# Side-chain substitutions in a minibinder against YbeY

The target was endoribonuclease YbeY from Gammaproteobacteria, an enzyme involved in ribosomal RNA maturation. The site comprised a sheet face bearing both acidic and hydrophobic side chains, together with adjoining loops and helical residues.

Target sequence: MKPDALIPELELDIQYISENQQIPDTGQFQQWAQATLQVVSHNAVEPYQQTLQEKWQHLHQQLDDFTVFLSLRIVDETEGTELNETWRNKSGPTNVLSFPFDPAPGMEDMPLLGDIVICAPVVEAEAKQQRKLITAHWAHLLVHGVLHLLGFDHIDAEEAQVMETLEIQVLQDLGYDNPY

Starting 69-residue minibinder: SSPFEPTEEDEEEIKKIVKEPSEEKIEKYSYDTQVKLYLLAKEMGSENPKVREVIRQLIRLIGRKRLQQ

In silico complex, binder last:
């Protein structure tokens, strides 16, 4: 039996900018993001798990309310394109962008994980093209974005395997099929 | 050291905000002012529920403005 992990509560701030009709509600996004924190905090392989637990221990000592914050912005193609071009130098919109919080000096203890931007029309088009349930595709992309904010990446095959394994575990706990 | 040194106006403003918390008022400030107000609110301490409310509002609004800098 693994010892209990130290896990903060998560406060998700959602801006529904998109006019798309098939966007999950706040409760769904909250459930998915909180599940990601719980699974990763219990199940990440080393050194990721130790790094994350040290972060949680530090924040727990600094905060009266052990809560971390996450900004989620749901956009349409125009804003999605602008952000992808501005911050990634790539043409057109992409499904999800993640911007980890990089604190300025003096702000190291701010409990902000960062920002996730999801382009709703891209998510809908991908779900249709890939014959996935739209809610499952939303859940996968939100979990993926939260993992990026927690320091996971997929630059090489080993990193990709670690990240995908966690994504599968989170989605299974939520009742969704393996998206790979 | 912090590059965000609060002014006397910031110190007066955070006191007003804590008396009557308002996301709408805070949202109108620049990113830099929001960061200064956050640092001042933290120094006031979280024993006051209104200070805790303002700290949470500032964290959310600072998060929203990061990509717009």
């Amino acid at each position: 039996m693994k010892p209990d992990a130290l896990i903060p509560e998560l406060e998700l701030d959602i801006q529904y900018i998109s006019e798309n009709q098939q966007i999950p509600d706040t409760g769904q996004f909250q459930q998915w993001a909180q599940a990601t924190l719980q699974v990763v905090s219990h199940n990440a392989v080393e050194p990721y798990q130790q790094t994350l637990q040290e972060k949680w221990q530090h924040l727990h000592q600094q905060l009266d309310d052990f809560t971390v914050f996450l900004s989620l912005r749901i956009v349409d193609e125009t804003e999605g394109t602008e952000l992808n071009e501005t911050w990634r130098n790539k043409s057109g919109p992409t499904n999800v962008l993640s911007f980890p919080f990089d604190p300025a000096p003096g702000m190291e203890d701010m409990p902000l994980l960062g920002d996730i931007v999801i382009c709703a029309p891209v998510v809908e088009a991908e779900a249709k093209q890939q014959r996935k349930l739209i809610t499952a595709h939303w859940a996968h992309l939100l979990v993926h974005g939260v993992l990026h904010l927690l320091g996971f990446d997929h630059i090489d095959a080993e990193e990709a395997q670690v990240m995908e394994t966690l994504e599968i575990q989170v989605l299974q706990d939520l009742g969704y099929d393996n998206p790979y | 050291s912090s590059p965000f040194e609060p002014t006397e106006e910031d110190e007066e403003e955070i006191k007003k905000i804590v008396k009557e918390p308002s996301e709408e008022k805070i949202e109108k400030y620049s990113y830099d002012t929001q960061v200064k107000l956050y640092l001042l609110a933290k120094e006031m301490g979280s024993e006051n529920p209104k200070v805790r409310e303002v700290i949470r509002q500032l964290i959310r609004l600072i998060g929203r403005k990061r990509l717009q800098q």

All structures and outcomes here were computed, not measured. Each round modified the best design so far, called the parent, and every substitution was in the binder.

## Helix 4 and the target surface

Round 1 made R66→K in helix 4. The arginine had hydrogen-bonded to the backbone of target F99 and P100, rested against F101 and formed a salt bridge with D115. The variant was predicted to bind more weakly than the parent and was dropped. Lysine kept only the F101 contact, probably because its amine could not reproduce the spread of hydrogen-bond donors in a guanidinium group.

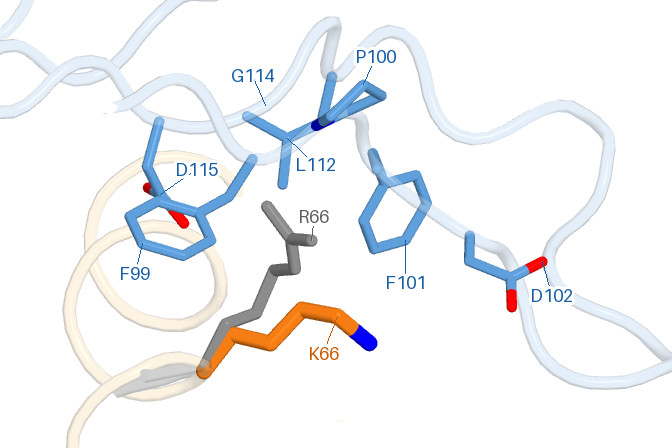
R66→K near target F99, P100, F101 and D115, with the old side chain gray, the new one orange and target residues blue. Each close-up shows one of several predicted models, with close polar atoms joined by dashes; the discussion ignores those that don't recur across predictions.

Round 2 introduced I62→W where isoleucine had lain against target M110. With this substitution, the binder was modelled as binding far more loosely, so I62 stayed. Tryptophan reached target M107 as well as M110, while binder E47 came near the like-charged target D64. The bulky ring may have disturbed the fit of the helix.

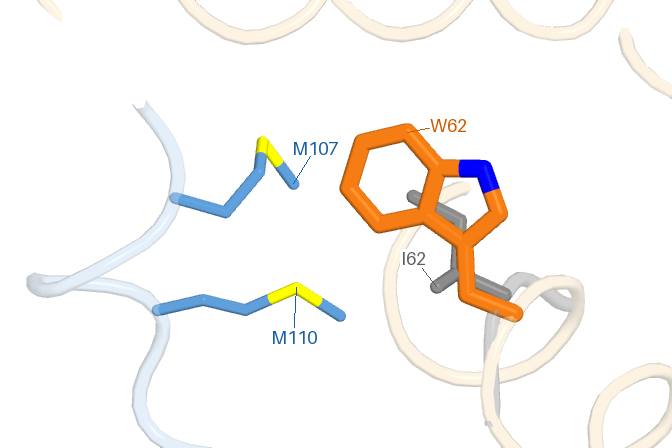
I62→W beside target M107 and M110.

## Helix 3 and the following loop

Round 3 tested Y38→W in helix 3, where tyrosine had also touched target M110. The substitution rendered the binder more potent in the prediction and was carried forward. W38 spanned target M107, D109 and M110, and binder I59 gained contact with M110. The broader indole apparently covered this methionine-bearing loop more fully.

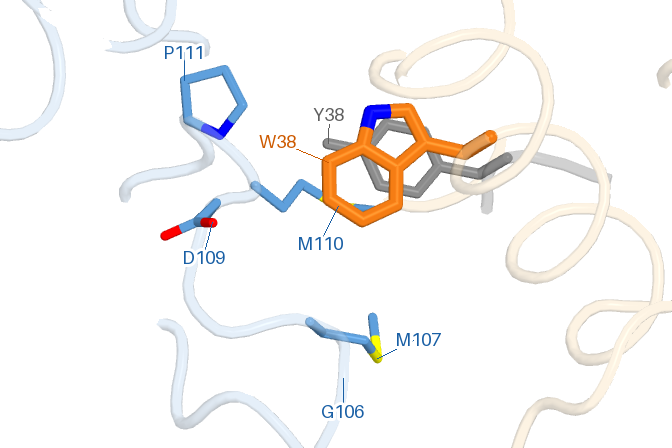
Y38→W with target M107, D109 and M110.

Round 4 made S46→P, replacing a loop serine that had hydrogen-bonded to target D64. This pushed predicted binding upward, and the variant became the parent. Proline settled against target L63. In helix 4, R52 gained a salt bridge to target D64, I55 met target L63, and R56 hydrogen-bonded to target T67. Proline's restricted backbone may have shaped the loop so that the adjoining helix sat better.

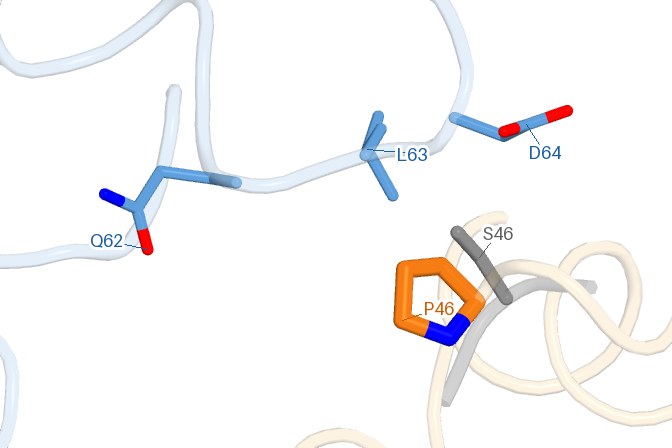
S46→P near target Q62, L63 and D64.

## The N-terminal loop and the sheet face

Round 5 combined P3→Y, F4→Y, R56→K and L67→F. In the parent, P3 had touched target P105, F4 target M107, and L67 target F99 and D115. R56 had formed salt bridges with target E11 and D65, hydrogen-bonded to T67 and lain against F69. The variant gained predicted affinity, and all four substitutions were kept.

Y3 added a backbone hydrogen bond to target P105, Y4 stayed on M107, and K56 retained only D65 and F69. F67 contacted target R73, L83, D115 and V117, while binder R66 moved from target F101 onto W87 and F99, losing its hydrogen bond to F99. Burial of the phenyl ring plausibly helped, but this round could not apportion credit.

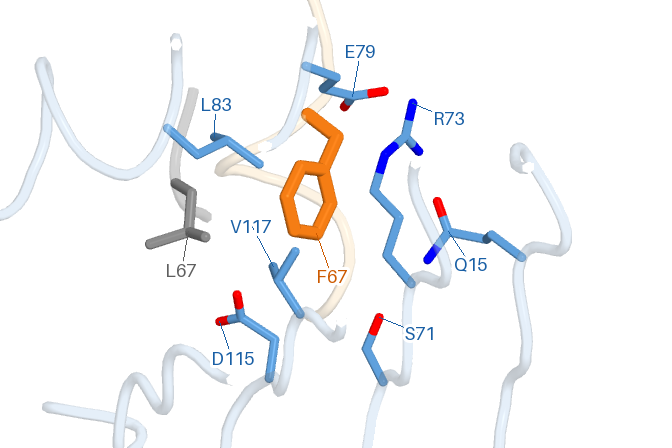
L67→F among target R73, L83, D115 and V117, with the old binder laid onto the new pose.

Round 6 combined Y3→V, P46→Y, K56→V and R60→V. Y3 had engaged target P105 and P46 target L63. K56 and R60 had paired with target D65 and E11, respectively, and both touched F69, with R60 also meeting D13. Binding was expected to be far weaker than the parent's, and the set was discarded.

V3 preserved the P105 contacts and Y46 touched target L63 and D64, but V56 kept only F69 and V60 only D13. The lost salt bridges were a likely cause, although removing the proline could also have contributed.

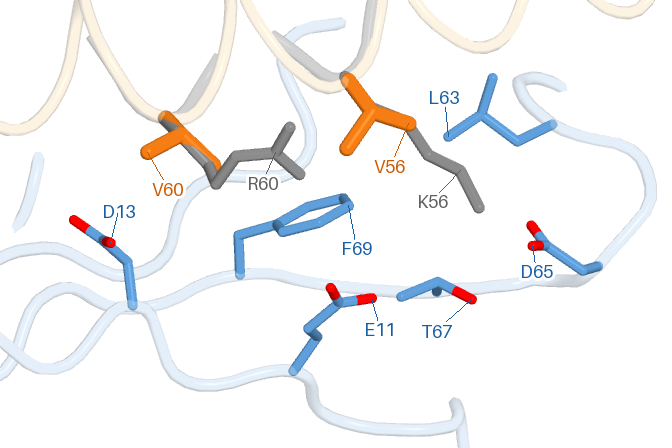
R60→V and K56→V facing target E11, D13, D65 and F69.

## Contacts with the flanking loops

Round 7 made K42→M in helix 3, where lysine had formed a salt bridge with target D109. With methionine in place, the modelled binder held the target more loosely, and K42 was retained. M42 touched target Q62 instead, and binder Y3 lost its backbone hydrogen bond. A neutral contact seemingly could not replace the charge pair.

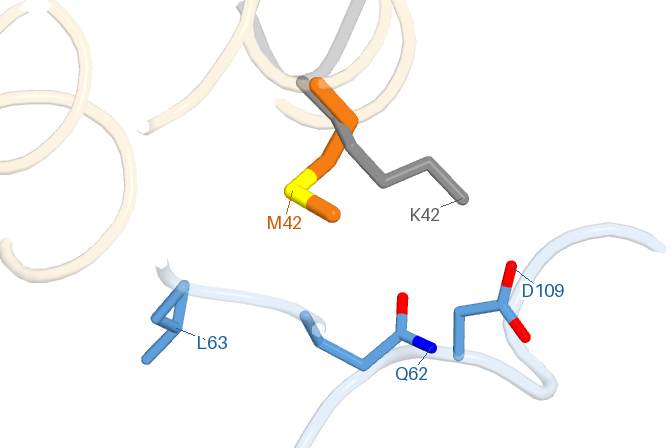
K42→M with target Q62, L63 and D109.

Round 8 tested Y3→P, restoring the starting residue where tyrosine had rested on target P105 and bonded to its backbone. This left the binder about equally potent by prediction, and the parent kept Y3. Proline still touched P105 but lacked the hydrogen bond, suggesting that neither that bond nor the tyrosine explained much of the gain in round 5.

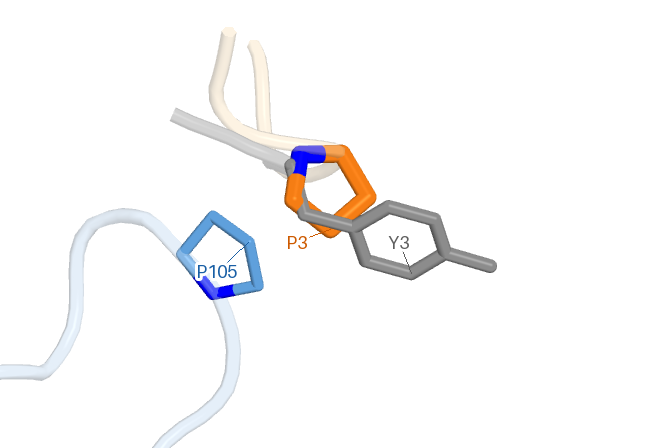
Y3→P beside target P105.

Round 9 introduced P46→A at the loop contact with target L63. It drove predicted binding sharply downward and was rejected. Alanine lost L63 and only grazed target D64. Together with the serine comparison, this suggested that the proline ring mattered, through packing, backbone restraint or both.

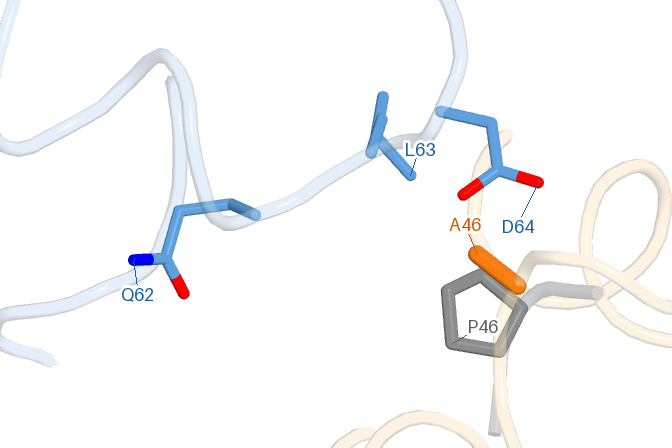
P46→A near target Q62, L63 and D64.

## The contact faces of helices 3 and 4

Round 10 made F67→Y, adding a hydroxyl to the ring that had touched target R73, L83, D115 and V117. The variant lost predicted affinity and was set aside. Tyrosine kept those partners except L83, and binder R66 shifted from target W87 and F99 to P100 and F101. The hydroxyl may have been poorly accommodated near the nonpolar L83.

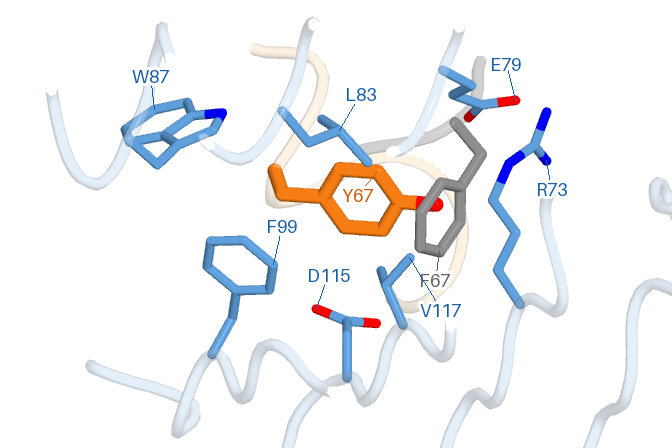
F67→Y among target R73, L83, D115 and V117, with the old binder laid onto the new pose.

Round 11 tested I59→Y in helix 4, where isoleucine had nestled against target F69, M110 and P111. Much weaker binding was predicted, so the parent stood. Tyrosine reached the same residues, but binder R52 lost its salt bridge to target D64. The local contacts did not explain the size of the drop, though the larger ring may have displaced the helix.

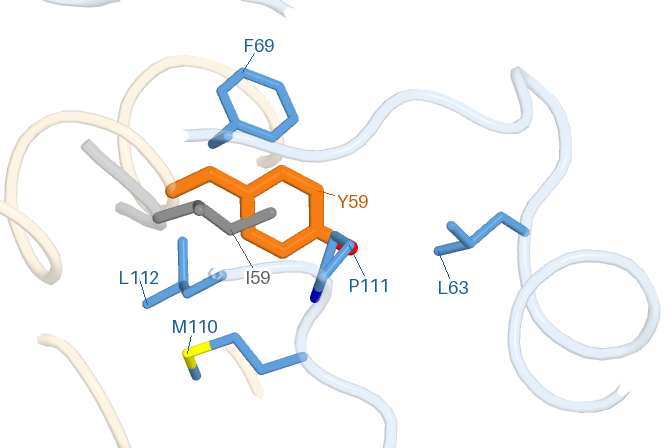
I59→Y with target F69, M110 and P111.

Round 12 introduced R60→M, replacing the arginine that had paired with target E11 and lain along D13 and F69. Once methionine was in place, the binder was computed to bind far more loosely, and R60 stayed. M60 preserved the D13 and F69 contacts without the salt bridge, pointing to charge as the important feature and offering a partial explanation for round 6.

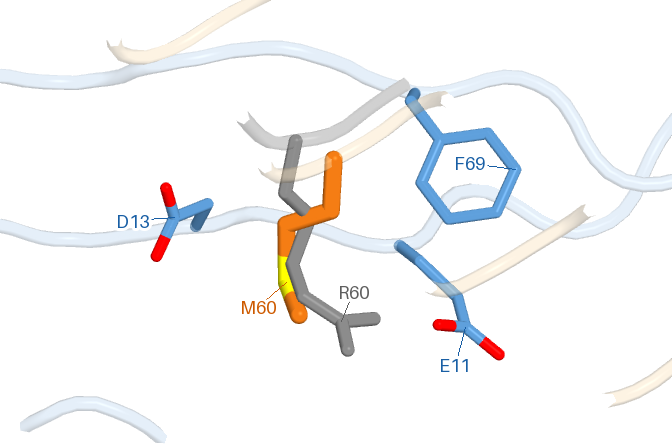
R60→M facing target E11, D13 and F69.

Round 13 made W38→Y, returning to the starting residue where tryptophan had covered target M107, D109 and M110. This rendered the binder much less potent in the model and was not kept. Tyrosine reached only M110, while binder Y4 lost target M107 and Y3 lost its backbone hydrogen bond. As in round 3, the wider ring appeared to suit this loop, perhaps also supporting the binder's N-terminal contacts.

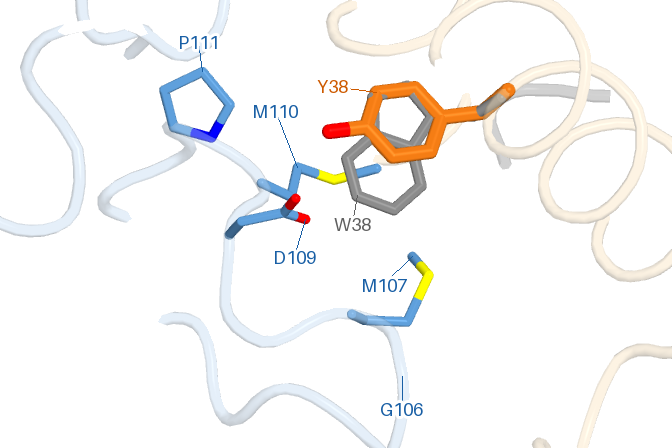
W38→Y with target M107, D109 and M110.

Round 14 tested F67→G at the contact with target R73, L83, D115 and V117. Predicted binding moved downward, and F67 remained. Glycine made only a backbone hydrogen bond to D115; binder Q69 met target W87, and Y3 left target P105. The new contacts probably did not make up for the missing ring.

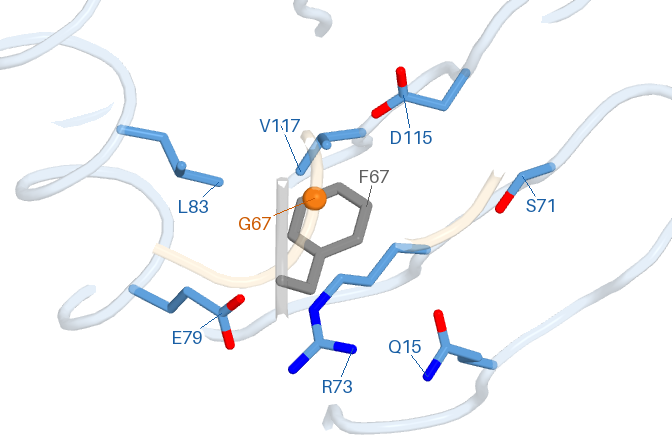
F67→G near target R73, L83, D115 and V117.

Round 15 introduced I59→R at the position facing target F69, M110 and P111. The variant suffered a large loss of predicted affinity and was discarded. The binder could not be placed reliably on the target, so no new contacts could be assigned. A long, charged side chain presumably suited this hydrophobic patch poorly, and with round 11 this implied a need for compact, nonpolar packing.

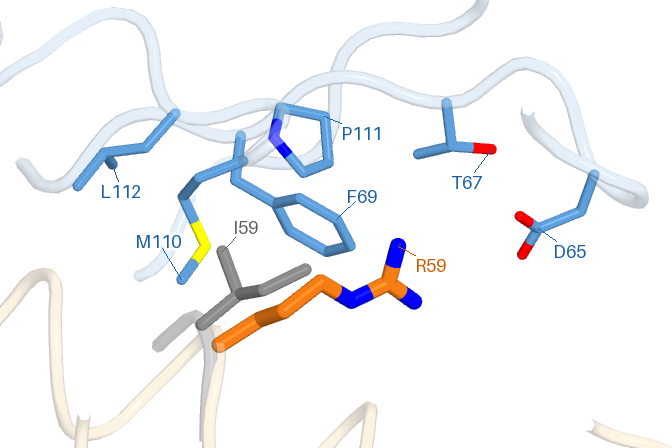
I59→R with target F69, M110 and P111.

Round 16 made F67→E, replacing the ring that had lain among target R73, L83, D115 and V117. The variant was expected to bind more weakly than the parent and was not adopted. Glutamate found no stable partner, and binder R66 approached the like-charged target R73, although it also met L83 and binder Q68 reached target W87. Lost hydrophobic packing and repulsion from D115 were plausible causes.

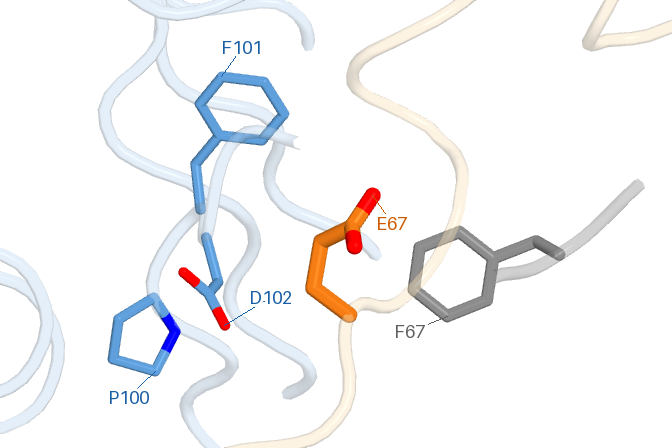
F67→E with target P100, F101 and D102, the old binder laid onto the new pose.

## The whole interface

The best design was the parent established in round 5, carrying P3→Y, F4→Y, Y38→W, S46→P, R56→K and L67→F. It was predicted to bind far better than the starting design, with a confidently modelled interface.

Final sequence: SSYYEPTEEDEEEIKKIVKEPSEEKIEKYSYDTQVKLWLLAKEMGPENPKVREVIKQLIRLIGRKRFQQ

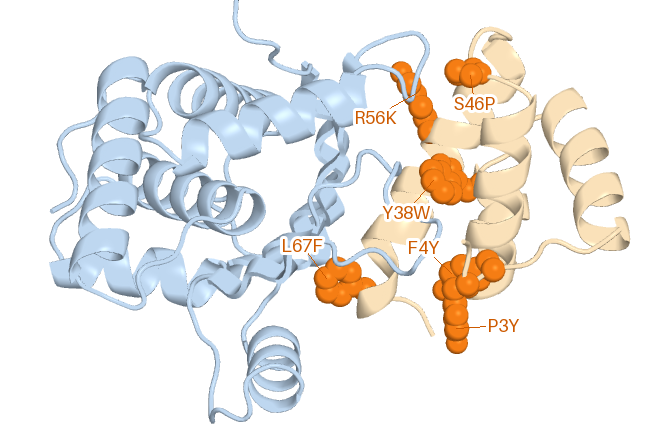
The final complex, with the target pale blue, the binder pale orange and side chains that differ from the start as orange spheres.

The predictions favored a closely fitted hydrophobic center: compact isoleucines at binder positions 59 and 62 against the patch formed by target F69, M110 and P111, and a broad tryptophan at 38 over target M107, D109 and M110. They also favored proline at 46 beside target L63, and phenylalanine at 67 against target L83 and V117.

Around these contacts, they favored positive side chains opposite the target's acids, especially R60 with E11, and also K42 with D109 and arginine rather than lysine at 66 with D115. Binder R52, K56 and R64 formed further salt bridges but were never tested alone, nor was Y4. Position 3 accepted either tyrosine or proline. The changes to avoid, by prediction, were bulky rings at 59 or 62, charge at 59, neutral replacements at 42 or 60, tyrosine at 38, loss of the proline at 46, and a polar or absent side chain at 67.